# Reshaping a Nanobody Against an Integron Gene Cassette Protein

The target is a bacterial integron gene cassette protein, and the binder is a nanobody.

Target sequence: MARIVGNIGVKNIRFTKDKIYFELKDGREIGAPLDWFPRLKNASPEERENYYLTANGTGVHWESLDEDISIKYLLREQFCLLDATTERLKA

Starting nanobody: QVQLVESGGGLVQAGGSLRLSCGASGTLDNLLLIGWYRQASGKQRELVASINDKGSTYYADSVKGRFTISRDNAKNTVYLQMNSLKPEDTAVYYCKARLDVNGDQVAYWGQGTQVTVSS

The predicted pose of the binder on its target:
């Protein structure tokens, strides 16, 4: 991505059965499949809550899982997934 | 700069208790996470318990129900209450703090305190 617009710092993180969602400070919400993150998919609620923000709020680190997620990376993947998700939603 | 100093280790009989303390010689105002790791002889260092900046606690399965982590912000100190100790808990225990320093996460480690649990 040549440029990211808006405040992409993480405000909140939530889990569903098969996805993780990041609420951003600029009001966007970004989802990703938990299948991309097996350590988070198989983690207990306590492990999923054992995180802190990195990179001025644009990254997340889970200490007990040694897992890192970058919002900038997810925004890049979201463009690819948006096309695939739109196909599934239309089906 | 932050220096972490552990204390409270020692020799204890199985079934006994110890309380470890980790005192910080600097501010922890930008604390992201603080906790306890341990390293048994010949093994890799492992996370035992932690508290993040939202107050959420984590415990390794091997210590759940026996160990309690707590923080005293007024004293700049983190504690690990260890009850029902087992020989498998024998290790050097390290305090670790992660701080946000101008957008970078910086880790500080203590020097470690030995805990030996005799059978």

Nothing described here has been made or tested in a laboratory: the structures and the binding effects alike are computed predictions. Numbering is sequential along each chain shown.

## CDR1 and CDR2 facing N50, Y52 and E63

**Trial 1.** The starting nanobody is the current lead, and the changes are L33K in CDR1 and S50Q in CDR2. The binder's L33 packs against the target's Y52 and E63, while S50 hydrogen-bonds to the target's N50. The pair is expected to hurt badly, and the current lead stays. The model offers no reliable placement for either new side chain, so no new contacts can be read. A plausible reason is that K33 puts a charge where a nonpolar side chain had been resting on an aromatic ring, though Q50 may share the blame.

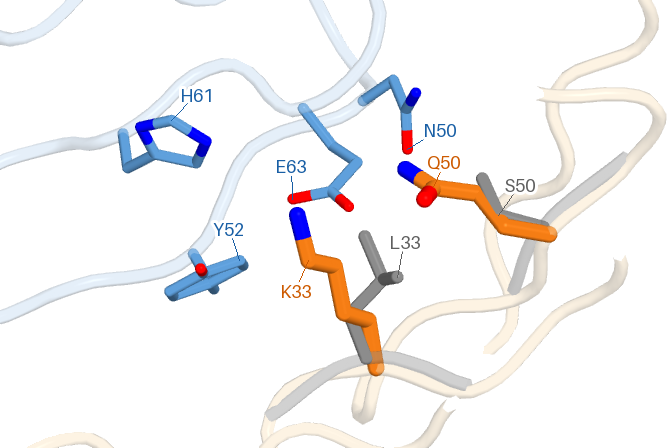
L33K and S50Q, with the old side chains in gray, the new ones in orange and target residues N50, Y52, H61 and E63 in blue, the variant laid onto the earlier design's pose. In every panel, a dashed line is a polar contact in that particular model; a bond that most other predictions lack is treated as absent in the text.

**Trial 2.** Two other positions change: L32F in CDR1 and N52G in CDR2. L32 packs on the target's Y52, and the side chain of N52 hydrogen-bonds to the target's backbone at E49 and Y51. This variant scores far below the current lead, which is kept. Neither F32 nor G52 is placed with confidence. Glycine has no side chain with which to replace the hydrogen bonds of N52, which probably contributes; the share due to F32 cannot be separated.

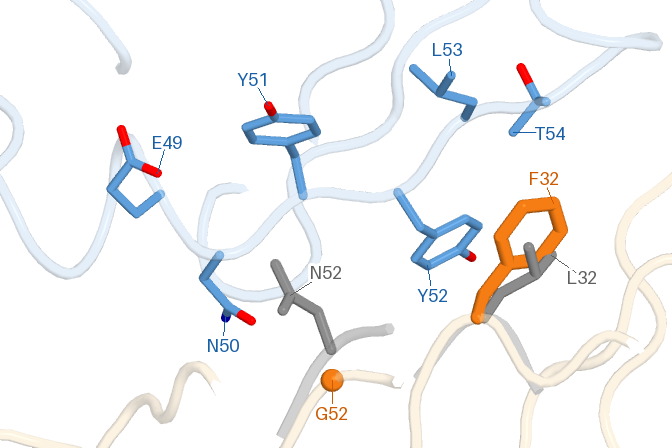
L32F and N52G near target residues E49, Y51 and Y52, the variant laid onto the earlier design's pose.

**Trial 3.** Positions 33 and 50 return with different chemistry, L33N and S50K. As before, L33 lies against the target's Y52 and E63, and S50 bonds to N50. In silico, the pair underperforms by a wide margin, so the current lead is unchanged. Again the predicted arrangement is too uncertain to assign contacts to N33 or K50. Asparagine is polar and smaller than leucine, so it likely gives up nonpolar packing on Y52, but the result belongs to both changes together.

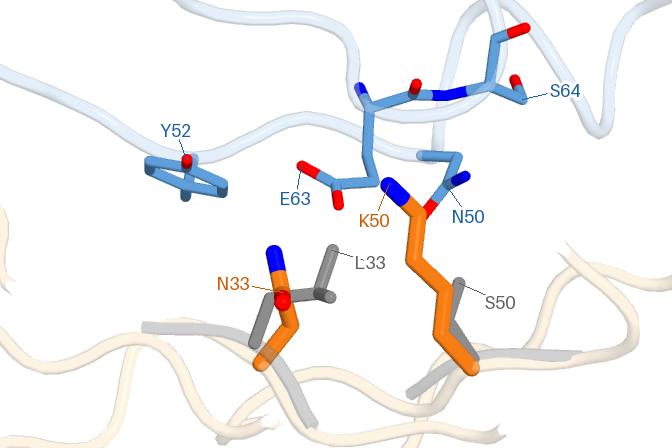
L33N and S50K near target residues N50, Y52, E63 and S64, the variant laid onto the earlier design's pose.

**Trial 4.** Now S50I is paired with Y58H, both in CDR2. S50 supplies the hydrogen bond to the target's N50, and Y58 spreads over the target's E47, N50 and S64. The predicted effect is negative, plainly so, and the current lead holds its place. The model does not settle on contacts for I50 or H58. Isoleucine's side chain cannot hydrogen-bond, so the link to N50 is probably lost, while the part played by H58 stays open.

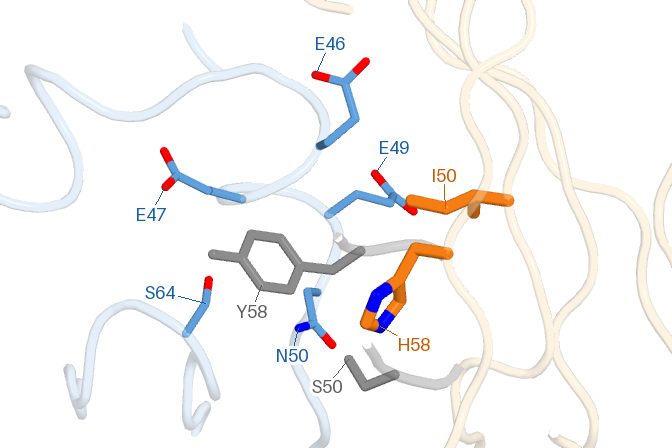
S50I and Y58H near target residues E46, E47, E49, N50 and S64.

**Trial 5.** The same two positions take closer relatives of the original residues: S50T and Y58F. The old contacts are those just described, a hydrogen bond from S50 to N50 and packing by Y58 on E47, N50 and S64. The variant scores level with the current lead, which is therefore retained. T50 keeps the bond to N50, and F58 covers the same target residues plus E46. Threonine retains serine's hydroxyl and phenylalanine retains tyrosine's aromatic ring, which fits the lack of any clear difference.

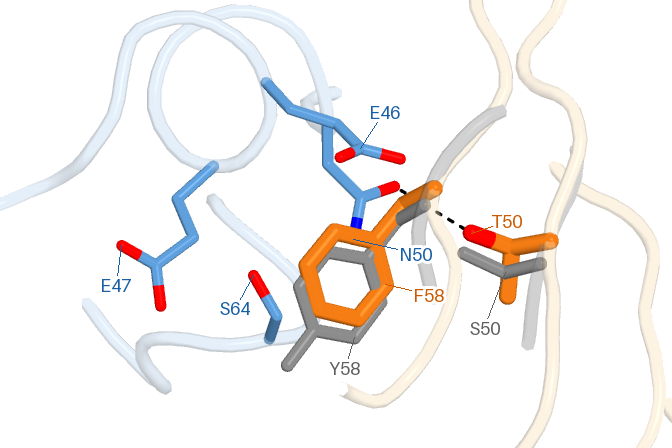
S50T and Y58F near target residues E46, E47, N50 and S64.

## The CDR2 tip, its flank and CDR3

**Trial 6.** The changes are D53F at the tip of CDR2 and Q105A in CDR3. D53 makes only slight contact with the target's Y51, and Q105 packs on the target's T54. Together they are expected to help, and the variant becomes the current lead. F53 now packs on the target's Y51, Y52 and L53, while A105 shifts its contact to Y52. A large aromatic side chain suits this nonpolar, ring-rich patch better than a charged aspartate, a likely source of the gain, although Q105A arrives with it.

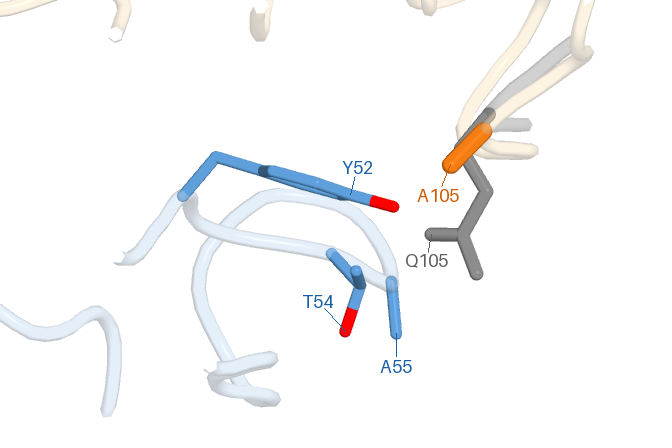
Q105A near target residues Y52, T54 and A55.

**Trial 7.** A single change follows, T57L in CDR2. T57 only grazes the target's E46. The variant outperforms the current lead in silico and replaces it, so L57 is carried forward with F53 and A105. Yet L57 has no lasting contact with the target, F53 no longer packs on L53, and a salt bridge between the binder's K64 and the target's E46 disappears. The contacts do not explain this gain.

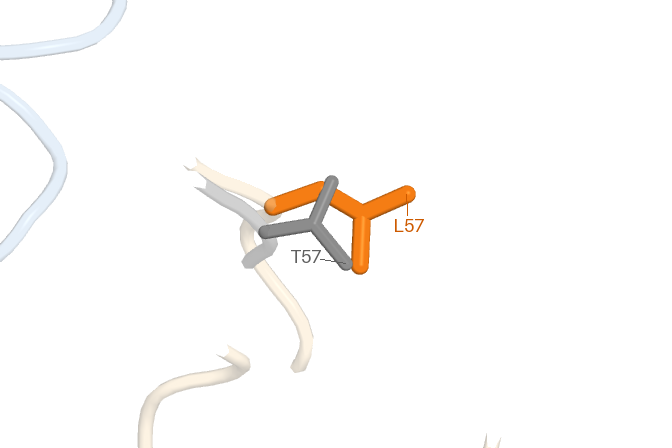
T57L, with no target residue close enough to be drawn.

**Trial 8.** L32F returns, this time with Y58W. L32 packs on the target's Y52, and Y58 now packs on E46, E47, N50 and S64. The pair scores far below the current lead, which stays in place. No dependable contacts emerge for F32 or W58. Both new side chains are larger than the old ones, so crowding is a reasonable suspicion, but the model does not show which position matters more.

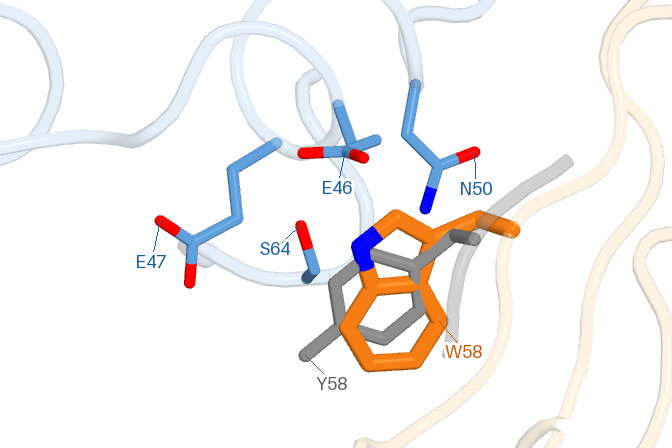
Y58W near target residues E46, E47, N50 and S64.

## CDR1, CDR2 and CDR3 around Y52

**Trial 9.** L33Y is tested alone. In the current lead, L33 packs on the target's Y52 and E63. The change is expected to hurt severely, and the leucine version remains the lead. Surprisingly, Y33 still packs on both residues, and F53 regains L53, but A105 loses its packing on Y52. Tyrosine's greater bulk may disturb neighboring contacts; keeping the same partners is evidently not enough.

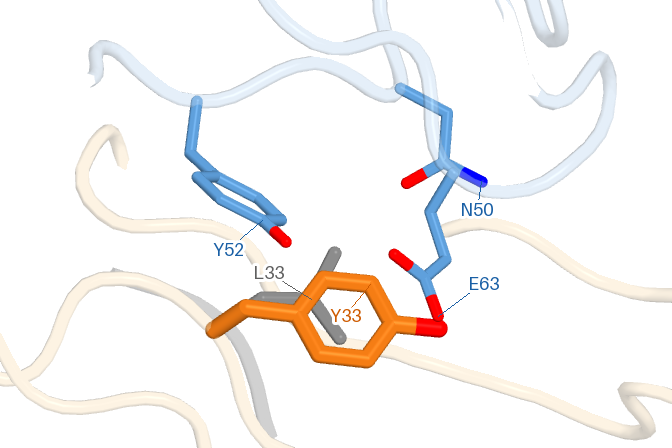
L33Y near target residues N50, Y52 and E63.

**Trial 10.** N52K in CDR2 is joined by R98V in CDR3. N52 holds the target's backbone at E49 and Y51, while R98 both hydrogen-bonds to and packs on the target's Y52. The predicted effect is strongly negative, and the current lead survives. K52 keeps those backbone bonds and adds packing on Y51 and a salt bridge with E49. V98 still packs on Y52 but loses the hydrogen bond, as a nonpolar side chain must. The binder's G103 gains a backbone-to-backbone bond with N56, but F53 loses Y51 and Y52, and K54 loses its bond to Y51. Those losses plausibly outweigh the additions.

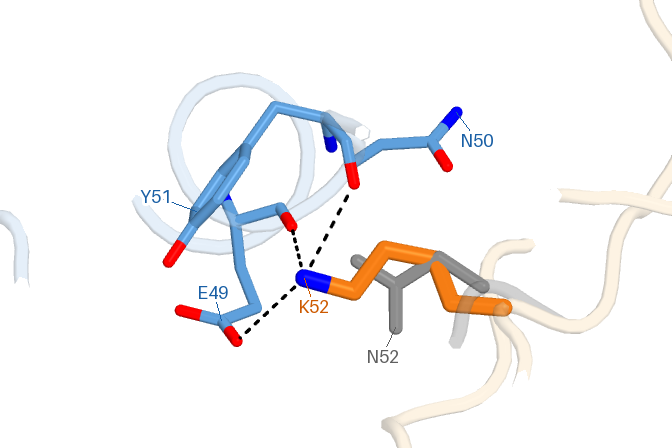
N52K near target residues E49, N50 and Y51.

## CDR2 against the acidic helix

**Trial 11.** Two CDR2 changes come together, K54M and Y58D. K54 forms a salt bridge with the target's E49 and a hydrogen bond to Y51; Y58 packs on E46, E47, N50 and S64. In silico, this variant falls far short of the current lead, which is kept. Neither new residue has a trustworthy set of contacts. Methionine lacks lysine's positive charge, and aspartate brings a negative one toward glutamates, so both changes look electrostatically unfavorable, without showing which dominates.

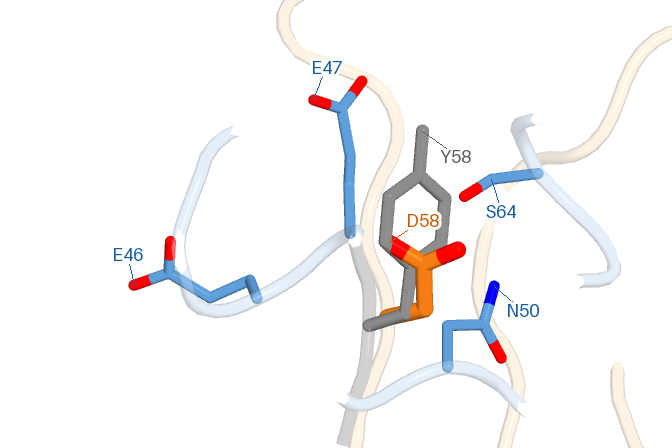
Y58D near target residues E46, E47, N50 and S64, the variant laid onto the earlier design's pose.

**Trial 12.** L33I is combined with Y58F. L33 touches the target's Y52 and E63, and Y58 touches E46, E47, N50 and S64. The pair scores below the current lead, a plain loss, so neither change is adopted. Both I33 and F58 retain every packing partner of the residues they replace. The contact pattern therefore offers no explanation, and the drop cannot be assigned to either change.

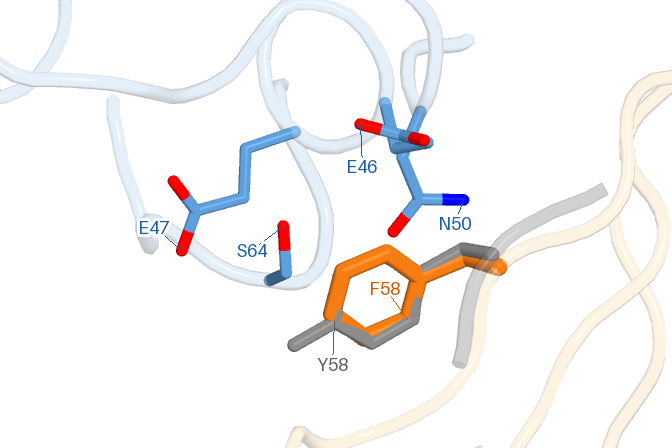
Y58F near target residues E46, E47, N50 and S64.

**Trial 13.** The neighbors S56 and L57 become S56R and L57F. S56 barely reaches the target's E49, and L57 has no steady target contact. The variant is expected to hurt, and the current lead is not displaced. R56 does pack on E49 and form a salt bridge with it, and F53 picks up L53, while F57 still makes no steady contact. The added contacts would suggest a gain, so they leave the predicted loss unexplained.

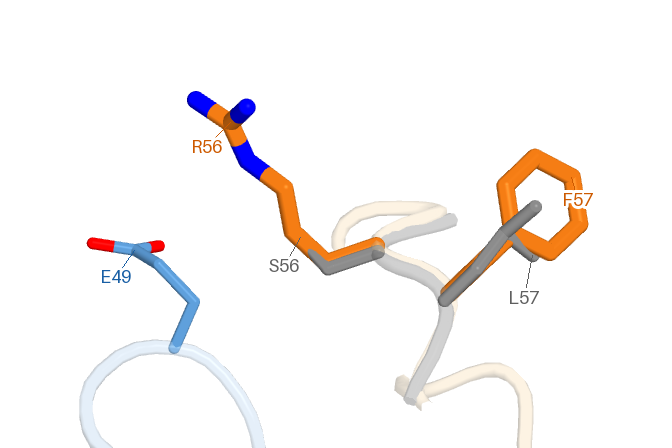
S56R and L57F near target residue E49.

**Trial 14.** Y58A in CDR2 is paired with K96N in CDR3. Y58 packs on the target's E46, E47, N50 and S64, while K96 forms a salt bridge with E63. The predicted effect is negative, and the current lead continues unchanged. A58 reaches only N50, and N96 makes no lasting contact. Elsewhere, N52 packs on N50, and S56 packs on E49 and forms a backbone hydrogen bond to N50. The likely cost is a lost aromatic surface, a lost charge pair, or both.

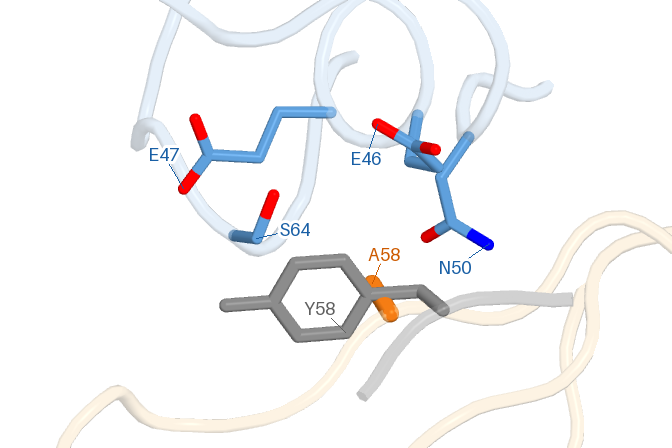
Y58A near target residues E46, E47, N50 and S64.

**Trial 15.** F53M isolates the CDR2 tip. F53 packs on the target's Y51 and Y52. The variant scores far below the current lead, so F53 remains. M53 still touches Y52 and gains L53, but loses Y51. Since methionine is nonpolar too, the result suggests that the aromatic ring itself matters beside these tyrosines.

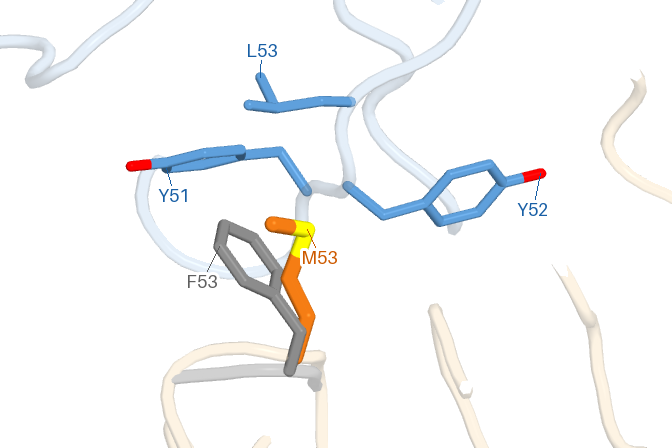
F53M near target residues Y51, Y52 and L53.

## CDR2 and CDR3 along the target strand

**Trial 16.** S50T comes back, now with R98H in CDR3. S50 hydrogen-bonds to the target's N50; R98 hydrogen-bonds to and packs on Y52. This pair outperforms the current lead in silico and takes over, so T50 and H98 are carried forward. T50 and H98 preserve all those contacts, and G103 gains a backbone-to-backbone bond with the target's N56. Histidine can offer both polarity and an aromatic ring to Y52, which may help, but the gain belongs to the pair.

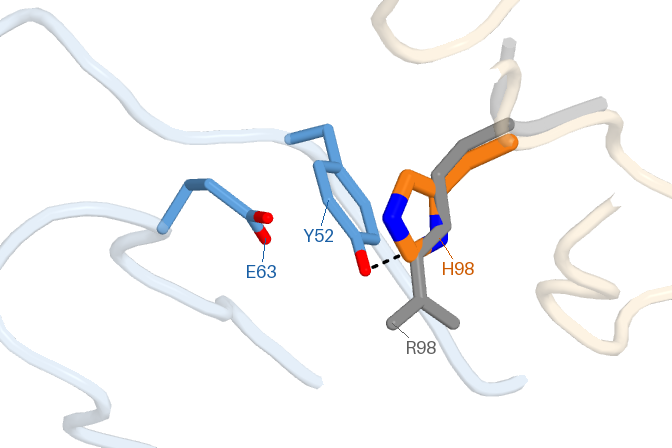
R98H near target residues Y52 and E63.

**Trial 17.** N52W and F53M sit side by side in CDR2. N52 bonds to the target's backbone at E49 and Y51, and F53 packs on Y51, Y52 and L53. The two are expected to hurt badly, leaving the current lead intact. The model cannot place W52 or M53 convincingly. Losing the aromatic ring at 53 is a likely contributor, given its effect alone in Trial 15; bulky W52 may add to the harm.

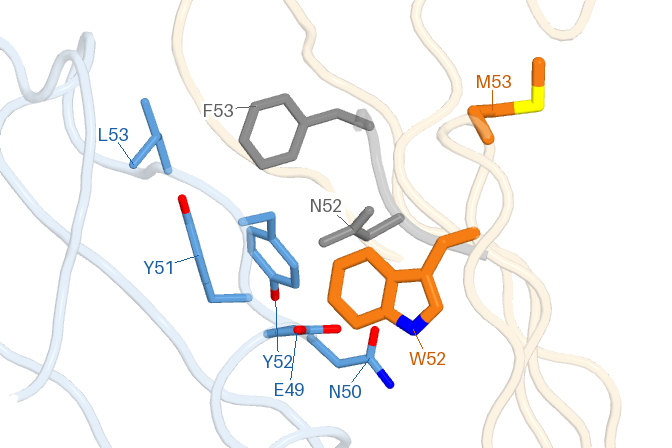
N52W and F53M near target residues E49, N50, Y51, Y52 and L53.

**Trial 18.** K54N is joined by A105I in CDR3. K54 makes a salt bridge with the target's E49 and a hydrogen bond to Y51, and A105 packs on Y52. The variant underperforms the current lead by a large margin and is dropped. N54 keeps only a hydrogen bond to E49. I105 packs on Y52 and T54, but G103 loses its backbone bonds with A55 and N56. The missing positive charge at 54 is one probable cost; larger I105 may be another.

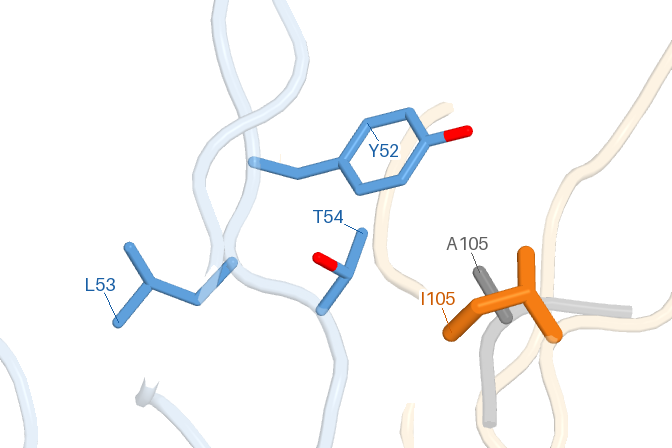
A105I near target residues Y52, L53 and T54.

**Trial 19.** The changes are K54Y and Y58R, both in CDR2. K54 pairs with the target's E49 and bonds to Y51, while Y58 packs on E46, E47, N50 and S64. The predicted effect is strongly negative, and the current lead stands. Contacts for Y54 and R58 remain unresolved. Tyrosine cannot replace lysine's charge opposite E49, a likely weakness, though R58 changes at the same time.

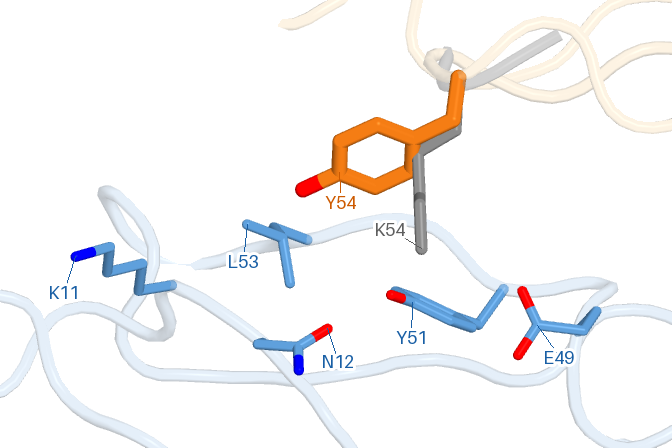
K54Y near target residues K11, N12, E49, Y51 and L53, the variant laid onto the earlier design's pose.

## The overall best design

The overall best is the lead established in Trial 16. It carries S50T, D53F, T57L, R98H and Q105A, and is predicted to bind far better than the starting nanobody.

Final nanobody: QVQLVESGGGLVQAGGSLRLSCGASGTLDNLLLIGWYRQASGKQRELVATINFKGSLYYADSVKGRFTISRDNAKNTVYLQMNSLKPEDTAVYYCKAHLDVNGDAVAYWGQGTQVTVSS

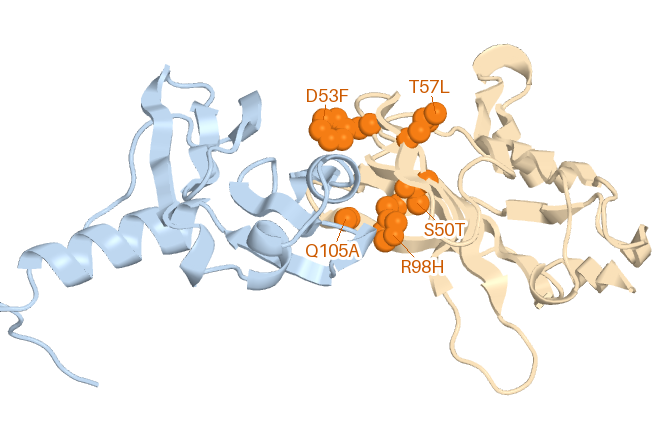
The whole final complex, with the target in pale blue, the binder in pale orange and the side chains that differ from the start as orange spheres.

## What this target wants from a binder

The predictions favor a nonpolar and aromatic core around the target's Y51 and Y52, framed by polar and charged contacts. Position 53 has the clearest lesson: phenylalanine is preferred, and methionine alone is much worse. Position 33 favors leucine; tyrosine alone is much worse, and pairs containing lysine, asparagine or isoleucine also lose. Leucine at 32 is the safer choice, since phenylalanine appears only in losing pairs.

At 50, a small hydroxyl side chain, serine or threonine, keeps the bond to N50. At 52, asparagine is favored for holding the target's backbone, though every replacement is tested in company. Lysine at 54 suits E49, and lysine at 96 suits E63; their replacements also come only in losing pairs. Position 58 favors tyrosine. Phenylalanine preserves its packing but has mixed results in pairs, and the other replacements all sit in losing pairs.

At 98, histidine keeps both the polar and packing contacts with Y52, whereas valine loses the polar one. Alanine at 105 belongs to the best design, but its own contribution is not isolated. Leucine at 57 helps by itself for reasons the contacts do not reveal.

The predictions advise against breaking the charge pairs, placing acid near the glutamates, or adding bulk at 33. They also caution against counting contacts as proof: several variants keep or gain them and still score worse.